Designing a nanobody against a thioredoxin-like protein from Haliotis

A tryptophan sits in a surface loop of this thioredoxin-like protein from Haliotis, just ahead of the Cys-Gly-Pro-Cys motif typical of its family. That residue, with the loops and helices around it, forms the site for a nanobody (VHH) of 126 residues. Nothing here is measured in a laboratory: every structure and every outcome comes from computation.

Target sequence: MRVLDTKAEFDQILAGSPGKLIVVDFYATWCGPCVKIAPILKSLSEKYFQVMFFKVDVDNNSETSKACCISCMPTFKFYKNGQEVDKLEGADEEALEDKIRSNMK

Starting nanobody: QVQLQESGGGLVQAGGSLRLSCAASERIDSRYVTGWFRQGPGKEREFAAAIGGVLGYTYYADSVKGRFTISRDNDKNTVYLQMNSLKPDDTAVYYCAAVGRDRISDYEDPRQFAYWGQGTQVTVSS

Predicted structure:
Amino acid sequence: MRVLDTKAEFDQILAGSPGKLIVVDFYATWCGPCVKIAPILKSLSEKYFQVMFFKVDVDNNSETSKACCISCMPTFKFYKNGQEVDKLEGADEEALEDKIRSNMK
Amino acid sequence: QVQLQESGGGLVQAGGSLRLSCAASERIDSRYVTGWFRQGPGKEREFAAAIGGVLGYTYYADSVKGRFTISRDNDKNTVYLQMNSLKPDDTAVYYCAAVGRDRISDYEDPRQFAYWGQGTQVTVSS
Repeated sequence: MRVLDTKAEFDQILAGSPGKLIVVDFYATWCGPCVKIAPILKSLSEKYFQVMFFKVDVDNNSETSKACCISCMPTFKFYKNGQEVDKLEGADEEALEDKIRSNMK
Repeated sequence: QVQLQESGGGLVQAGGSLRLSCAASERIDSRYVTGWFRQGPGKEREFAAAIGGVLGYTYYADSVKGRFTISRDNDKNTVYLQMNSLKPDDTAVYYCAAVGRDRISDYEDPRQFAYWGQGTQVTVSS
């Protein structure tokens, strides 16, 4: 799963893939819930192969996390056509899959 | 090596407030995850709050969320725990702990923290 290292990279992927759902996982390496949900996110990325999945390390790419107003980890942001269409705060596996399904259509 | 010293503990009535301080011997900044753990009578040491990362992200145990606030003052090398709406169940020895953020994967796990203070007693009377 691709980690976006700069705000420029983040902006570029949002501008791409018209009509496709883009899911971005904002995480920290020292965040236990982030570490625990990572295998689940990987499985979801394989199950929903038509959805684009990316990650942002909030410490290594603080410009992006600040611009996106990230206040806790993990935070999942959902984008379509360059616009945020949904958000999930916290490591709720069921809610994550539900939001992927509802927004991918 | 980082040395930590807690202060601000004491006896308080239920519903009251206390502010704990954790003074560090060196700069505690974005390179560290710093947390507060507590150990009540006959209980294991448990997570209460943590602060970490470049932008100072905060985390709380469910039992204290909305009542406790952790904050960090890098210029004073100090981390604070503001405790409001205290309950008798909050009675515990409160410990400050710290570790380099690149050396920890779970801020709730006390075994992953490298530096510890001696603890400060908080007693909440009914």

Numbering runs sequentially along each chain and follows no antibody scheme. Swaps are always in the binder, mostly in its binding loops CDR2 and CDR3. Each design is made from, and compared with, the current lead, which at first is the starting nanobody.

Design 1. Compare the p.Tyr57Gly variant with the current lead: which binds the target more tightly? Prediction: the current lead. Tyr57, in CDR2, lies against target Trp30, Val58, Ile70, Ser71 and Met73 and hydrogen-bonds to target Ser65. With glycine there, the binder cannot be placed reliably. Removing the side chain probably leaves this largely nonpolar patch uncovered.

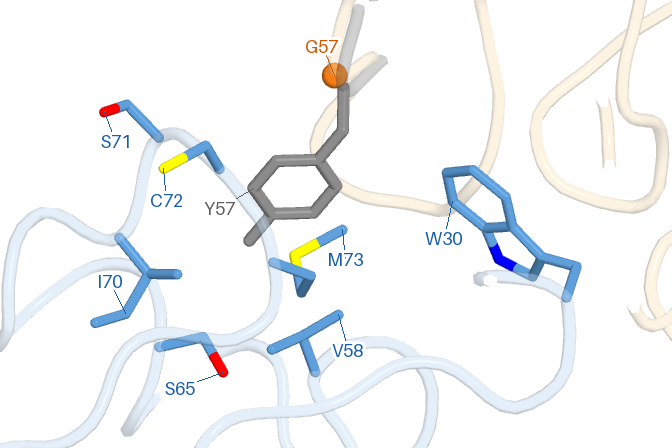
p.Tyr57Gly near target Trp30, Ser65, Ile70 and Met73, with the old side chain gray, the new residue orange and target residues blue. Each close-up shows one of several predicted models, with close polar atoms joined by dashes; the text follows the consensus of the predictions, so the two can differ.

Design 2. Suppose p.Gly52Met were present. Would the nanobody become a poorer binder? Prediction: yes, a poorer one. Gly52, in CDR2, only grazes target Trp30, and the methionine variant has no dependable binding arrangement. There may be too little room beside the tryptophan ring for a long side chain.

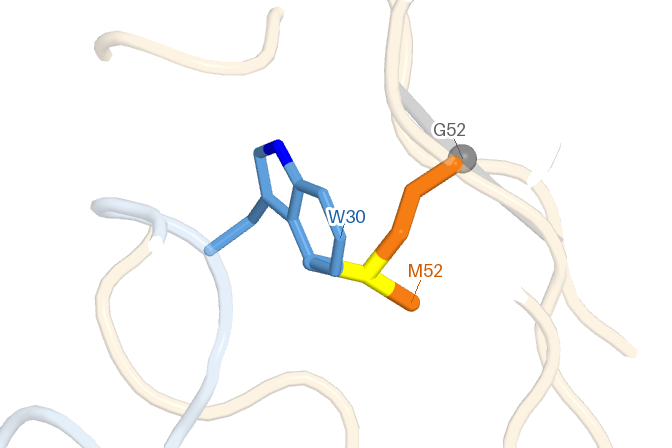
p.Gly52Met beside target Trp30.

Design 3. Does pairing p.Leu55Tyr with p.Ser105Lys undermine what the current lead does well? Prediction: yes, it weakens binding. Leu55, in CDR2, rests on target Lys66 in a helix, while Ser105, in CDR3, makes a backbone-to-backbone hydrogen bond with target Gly32. The variant's position on the target is uncertain, and this design alone cannot say which swap is responsible.

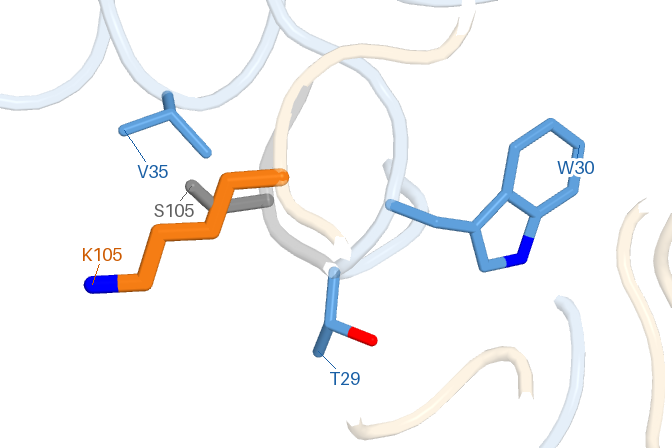
p.Ser105Lys near target Thr29, Trp30 and Val35.

Design 4. What does p.Asp106Asn do to affinity for the target? Prediction: nothing meaningful; it holds steady. Both aspartate and asparagine at this CDR3 position sit against target Gly32. They are close in shape, so the negative charge seems to contribute little. The swap is not carried forward.

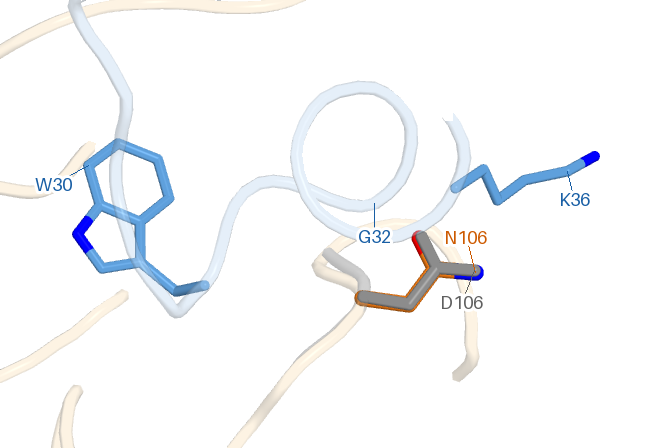
p.Asp106Asn near target Trp30, Gly32 and Lys36.

Design 5. Which binds more tightly, the current lead or a variant with p.Leu55Tyr and p.Tyr57Gly? Prediction: the current lead. The swaps alter the contact with target Lys66 and remove the ring lying over target Ile70 and Met73, and no convincing complex emerges. Gly57 is unfavorable by itself, so this says little about Tyr55.

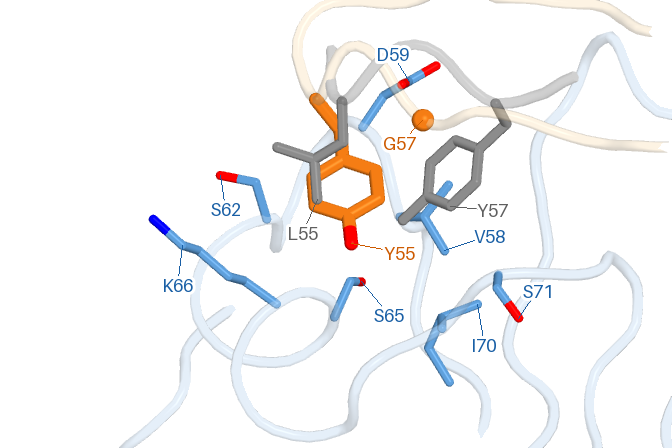
p.Leu55Tyr and p.Tyr57Gly near target Val58, Ser65, Lys66 and Ile70.

Design 6. Suppose p.Val33Tyr and p.Arg101Leu were present. Would binding suffer? Prediction: yes, it would. Val33 in CDR1 and Arg101 in CDR3 both lean on target Trp30, and the arginine also forms a salt bridge with target Asp59. The variant's placement is unresolved. Leucine cannot make that salt bridge and tyrosine may crowd the tryptophan, but the two effects cannot be separated.

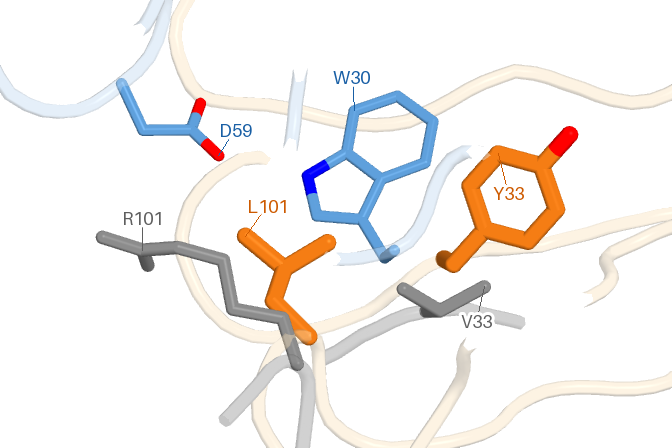
p.Arg101Leu and p.Val33Tyr near target Trp30 and Asp59.

Design 7. Does p.Ser105Thr undermine the current lead's hold on the target? Prediction: no, it keeps pace. Threonine preserves the hydrogen bond to target Gly32. That bond joins the two backbones, which probably explains why an extra methyl group matters so little. The lead keeps its serine.

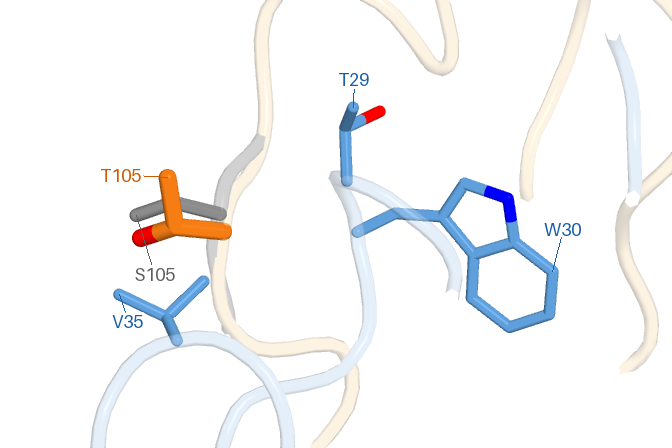
p.Ser105Thr near target Thr29, Trp30 and Val35.

Design 8. What do p.Tyr57Val and p.Tyr59Val together do to affinity? Prediction: they raise it. Val57 gives up the tyrosine's broad reach and its hydrogen bond to target Ser65, settling against target Cys72 and Met73. Tyr59, also in CDR2, covers target Trp30 and Met73 and hydrogen-bonds to the latter's backbone, whereas Val59 has no consistent partner. Binder Leu55 gains contact with target Ser65. These mostly lost contacts do not explain the gain, though smaller side chains may let CDR2 seat more comfortably. Both valines pass into the current lead.

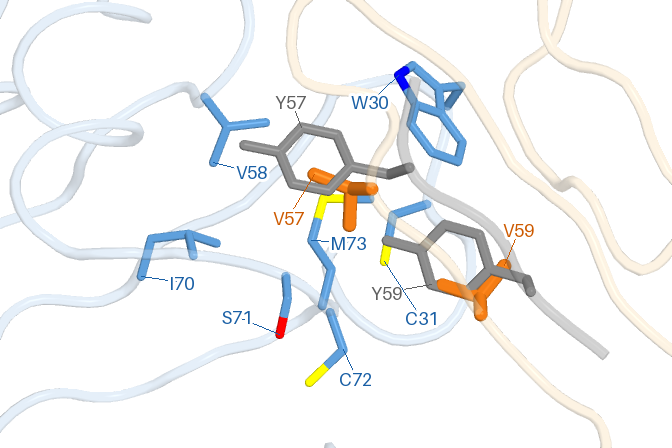
p.Tyr57Val and p.Tyr59Val near target Trp30, Ile70, Cys72 and Met73.

Design 9. Compare a variant carrying p.Leu55Tyr and p.Val57Gly with the current lead: which binds more tightly? Prediction: the current lead, by a wide margin. In the lead, Leu55 meets target Ser65 and Lys66, and Val57 meets target Cys72 and Met73. With one enlarged and the other stripped of its side chain, no reliable fit is found. Either swap could be the cause.

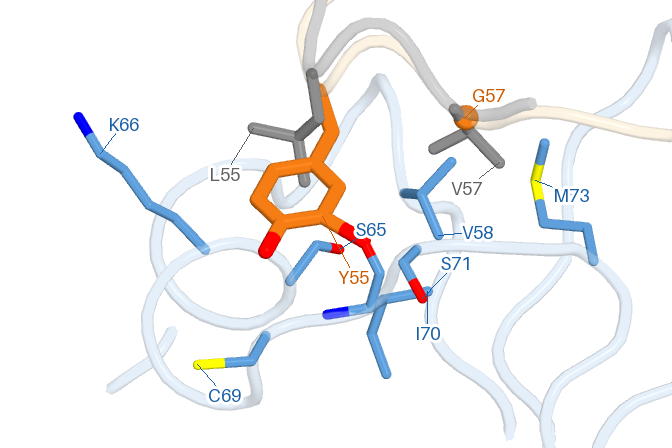
p.Leu55Tyr and p.Val57Gly near target Ser65, Lys66, Ile70 and Met73.

Design 10. Suppose p.Gly52Ala and p.Asp106Gly were present. Would this be a poorer binder? Prediction: yes, a much poorer one. Gly52 skims target Trp30 and Asp106 rests on target Gly32, but the variant cannot be positioned with confidence. Even a methyl group may be too much at 52, in line with the methionine result, or Gly106 may loosen CDR3.

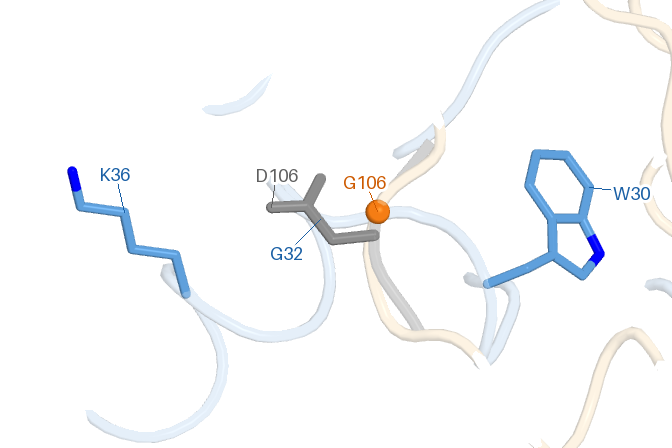
p.Asp106Gly near target Trp30, Gly32 and Lys36.

Design 11. Does combining p.Thr58Tyr with p.Tyr107Lys undermine the current lead? Prediction: yes, binding weakens. Thr58, in CDR2, makes only glancing contact with target Ser71 and Cys72. Tyr107, in CDR3, covers target Trp30, Cys31 and Pro33 and shares a backbone hydrogen bond with that tryptophan. The variant yields no trustworthy complex. A ring at 58 might obstruct the target loop, or a charge at 107 might suit its nonpolar neighbors poorly.

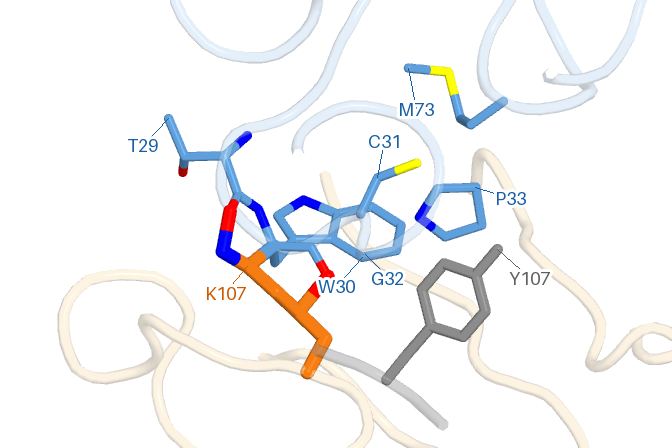
p.Tyr107Lys near target Trp30, Cys31, Gly32 and Pro33.

Design 12. What does p.Leu55Tyr alone do to affinity? Prediction: it lowers it sharply. Leucine fits against target Ser65 and Lys66, while tyrosine leaves the binder without a well-defined position. The larger, rigid ring probably fits poorly against this helix. This swap could account for the losses in the earlier pairs containing it.

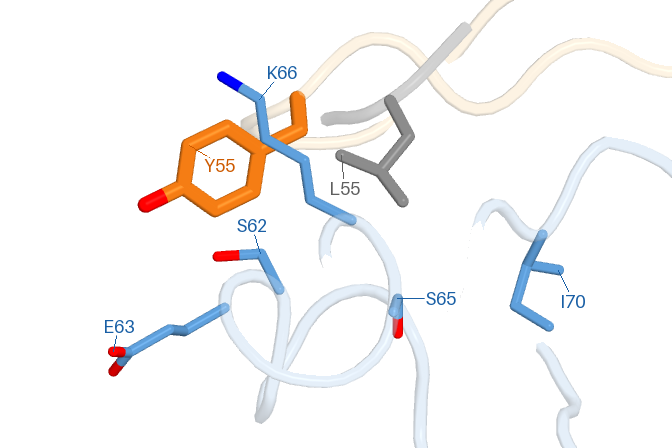
p.Leu55Tyr near target Ser62, Ser65 and Lys66.

Design 13. Which binds more tightly, the p.Val57Gly variant or the current lead? Prediction: the current lead, by far. Glycine has no side chain to replace valine's against target Cys72 and Met73, and the modelled placement becomes unreliable. With design 1, this suggests that position 57 needs some nonpolar bulk, though not necessarily a ring.

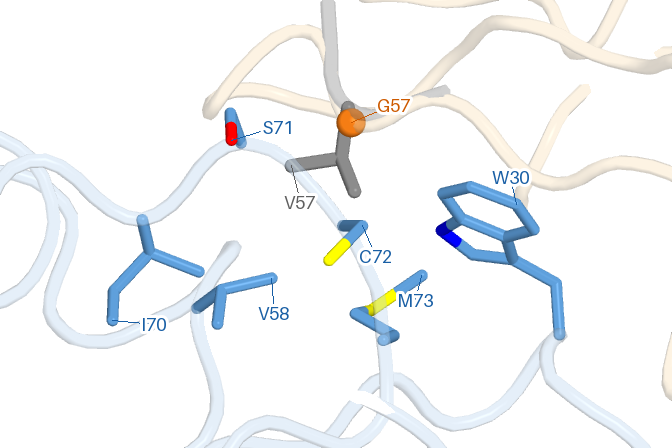
p.Val57Gly laid onto the earlier design's pose, near target Trp30, Ile70, Cys72 and Met73.

Design 14. Suppose p.Tyr107Ile were present. Would the nanobody become a poorer binder? Prediction: no, a better one. Isoleucine keeps the backbone hydrogen bond and the contact with target Trp30 but lets go of target Cys31 and Pro33. Elsewhere, binder Leu55 reaches target Ser62, binder Val57 trades target Cys72 for Trp30, and binder Thr58 gains a backbone-to-backbone hydrogen bond with target Met73. Binder Asp106 leaves target Gly32. Shedding the ring may allow a shift that seats CDR2 better. This design becomes the current lead.

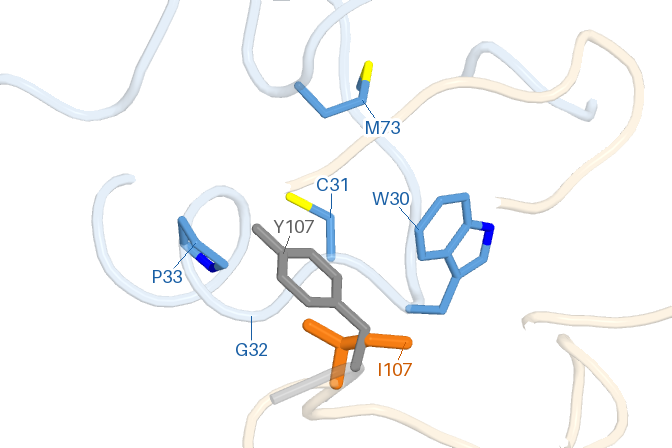
p.Tyr107Ile near target Trp30, Cys31, Pro33 and Met73.

Design 15. Does p.Val57Gly undermine what this lead does well? Prediction: yes, severely. Val57 now nestles among target Trp30, Val58, Ile70, Ser71 and Met73, the patch that Tyr57 covers in the starting nanobody. The glycine variant has no dependable fit, presumably because it leaves that space empty.

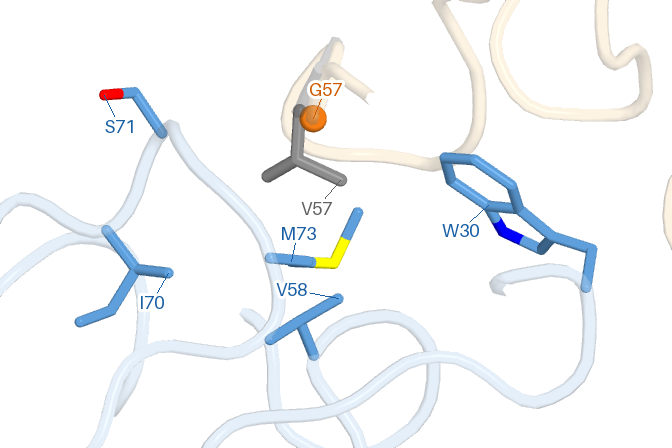
p.Val57Gly near target Trp30, Val58, Ile70, Ser71 and Met73.

Design 16. What do p.Leu55Tyr and p.Ser105Lys do to this lead's affinity? Prediction: they lower it greatly. Leu55 now lies along target Ser62, Ser65 and Lys66, whereas Ser105 only brushes target Thr29, Trp30 and Val35. The variant's arrangement is uncertain. Since Tyr55 alone is enough for a large loss in design 12, the lysine cannot be judged here.

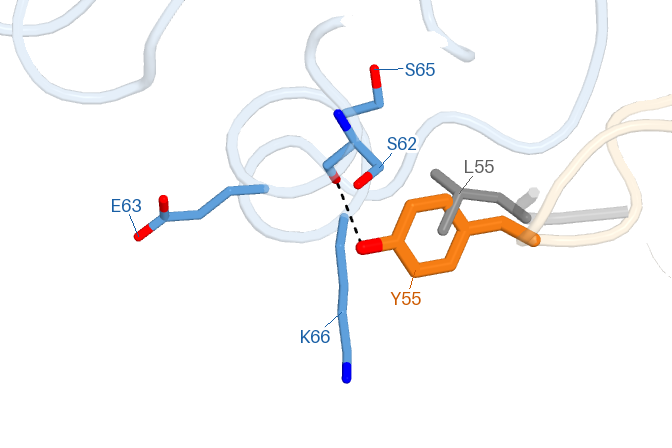
p.Leu55Tyr near target Ser62, Glu63, Ser65 and Lys66.

Design 17. Compare the current lead with a variant carrying p.Leu55Tyr and p.Thr58Ile: which binds more tightly? Prediction: the current lead, by a long way. Binder Thr58 pairs its backbone with those of target Ser71 and Met73, and its hydroxyl bonds to the Ser71 backbone. Isoleucine lacks that hydroxyl, and the variant cannot be placed securely. However, Tyr55 against the helix may explain the loss unaided.

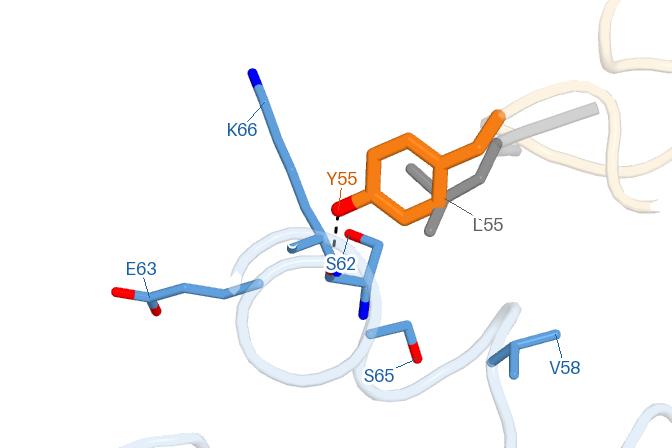
p.Leu55Tyr near target Val58, Ser62, Ser65 and Lys66.

Design 18. Suppose p.Gly53Asn and p.Val59Ala were present. Would binding suffer? Prediction: yes, badly. Gly53, in CDR2, lies at the edge of contact with target Trp30 and Asp59, and binder Val59 by now presses on target Trp30, Cys31, Pro33 and Met73. No convincing complex is found for the variant. Asparagine may crowd the tryptophan or alanine may leave a gap; neither is tested alone.

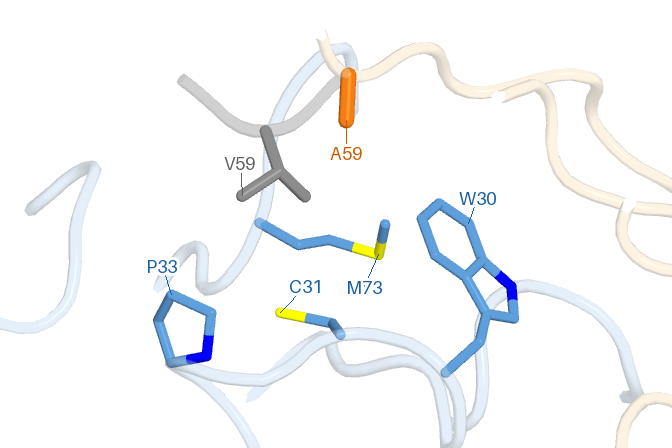
p.Val59Ala near target Trp30, Cys31, Pro33 and Met73.

Design 19. Does pairing p.Ser105Lys with p.Ile107Asn undermine the current lead? Prediction: no, it builds on it greatly. Asn107 retains the backbone hydrogen bond and contact with target Trp30 and adds a hydrogen bond to the backbone of target Gly32, which isoleucine's side chain cannot make. Binder Asp106 returns to target Gly32. Lys105, like the serine, touches the target only lightly, along Thr29 to Gly32 and at Val35. The new bond is a plausible source of the gain, but neither swap is isolated. Both are carried forward.

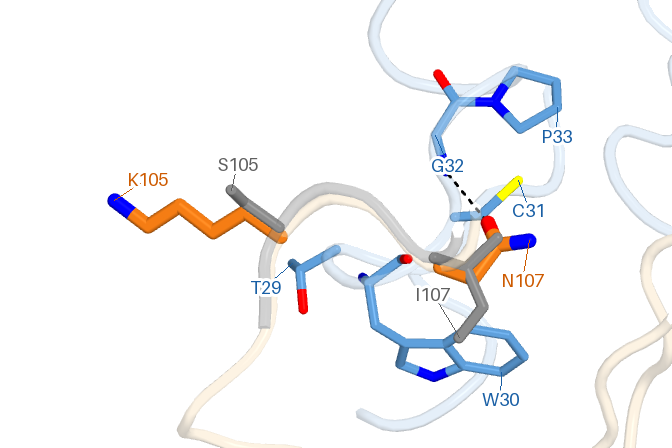
p.Ile107Asn and p.Ser105Lys near target Thr29, Trp30, Gly32 and Pro33.

Design 19 is the best overall, with a confidently modelled interface and far better predicted binding than the starting nanobody. It carries p.Tyr57Val, p.Tyr59Val, p.Ser105Lys and p.Tyr107Asn.

Final nanobody: QVQLQESGGGLVQAGGSLRLSCAASERIDSRYVTGWFRQGPGKEREFAAAIGGVLGVTVYADSVKGRFTISRDNDKNTVYLQMNSLKPDDTAVYYCAAVGRDRIKDNEDPRQFAYWGQGTQVTVSS

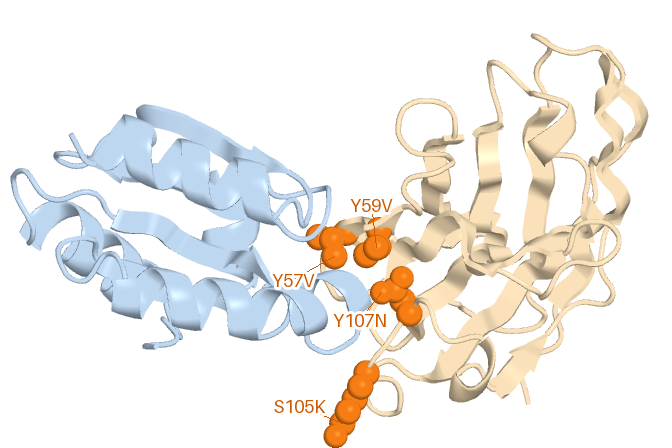
The whole final complex, with the target pale blue, the binder pale orange and the side chains that differ from the start as orange spheres.

The predictions favor a binder that surrounds target Trp30, here with Val33, Val57, Val59, Arg101 and Asn107. In CDR2 they favor moderate nonpolar side chains: Leu55 along the target helix from Ser62 to Lys66, Val57 in the patch by target Ile70 and Met73, and Val59 beside target Cys31 and Pro33. Between the valines, binder Thr58 hydrogen-bonds to the backbone of target Ser71 and Met73.

Polar partners complete the modelled interface. Binder Asn107 bonds to the target backbone at Trp30 and Gly32. Binder Arg101 and the backbone of binder Val54 engage target Asp59, and binder Glu108 forms a salt bridge with target Lys36, though none of these is tested singly. Binder position 105 accommodates serine, threonine or lysine, and 106 accommodates aspartate or asparagine.

The clearest things to avoid, according to the predictions, are tyrosine at binder position 55, glycine at 57 and methionine in place of Gly52. Evidence from paired swaps, which is less certain, also favors keeping the binder's Val33, Gly53, Thr58 and Arg101, and avoiding alanine at 52 or 59, glycine at 106 and lysine at 107.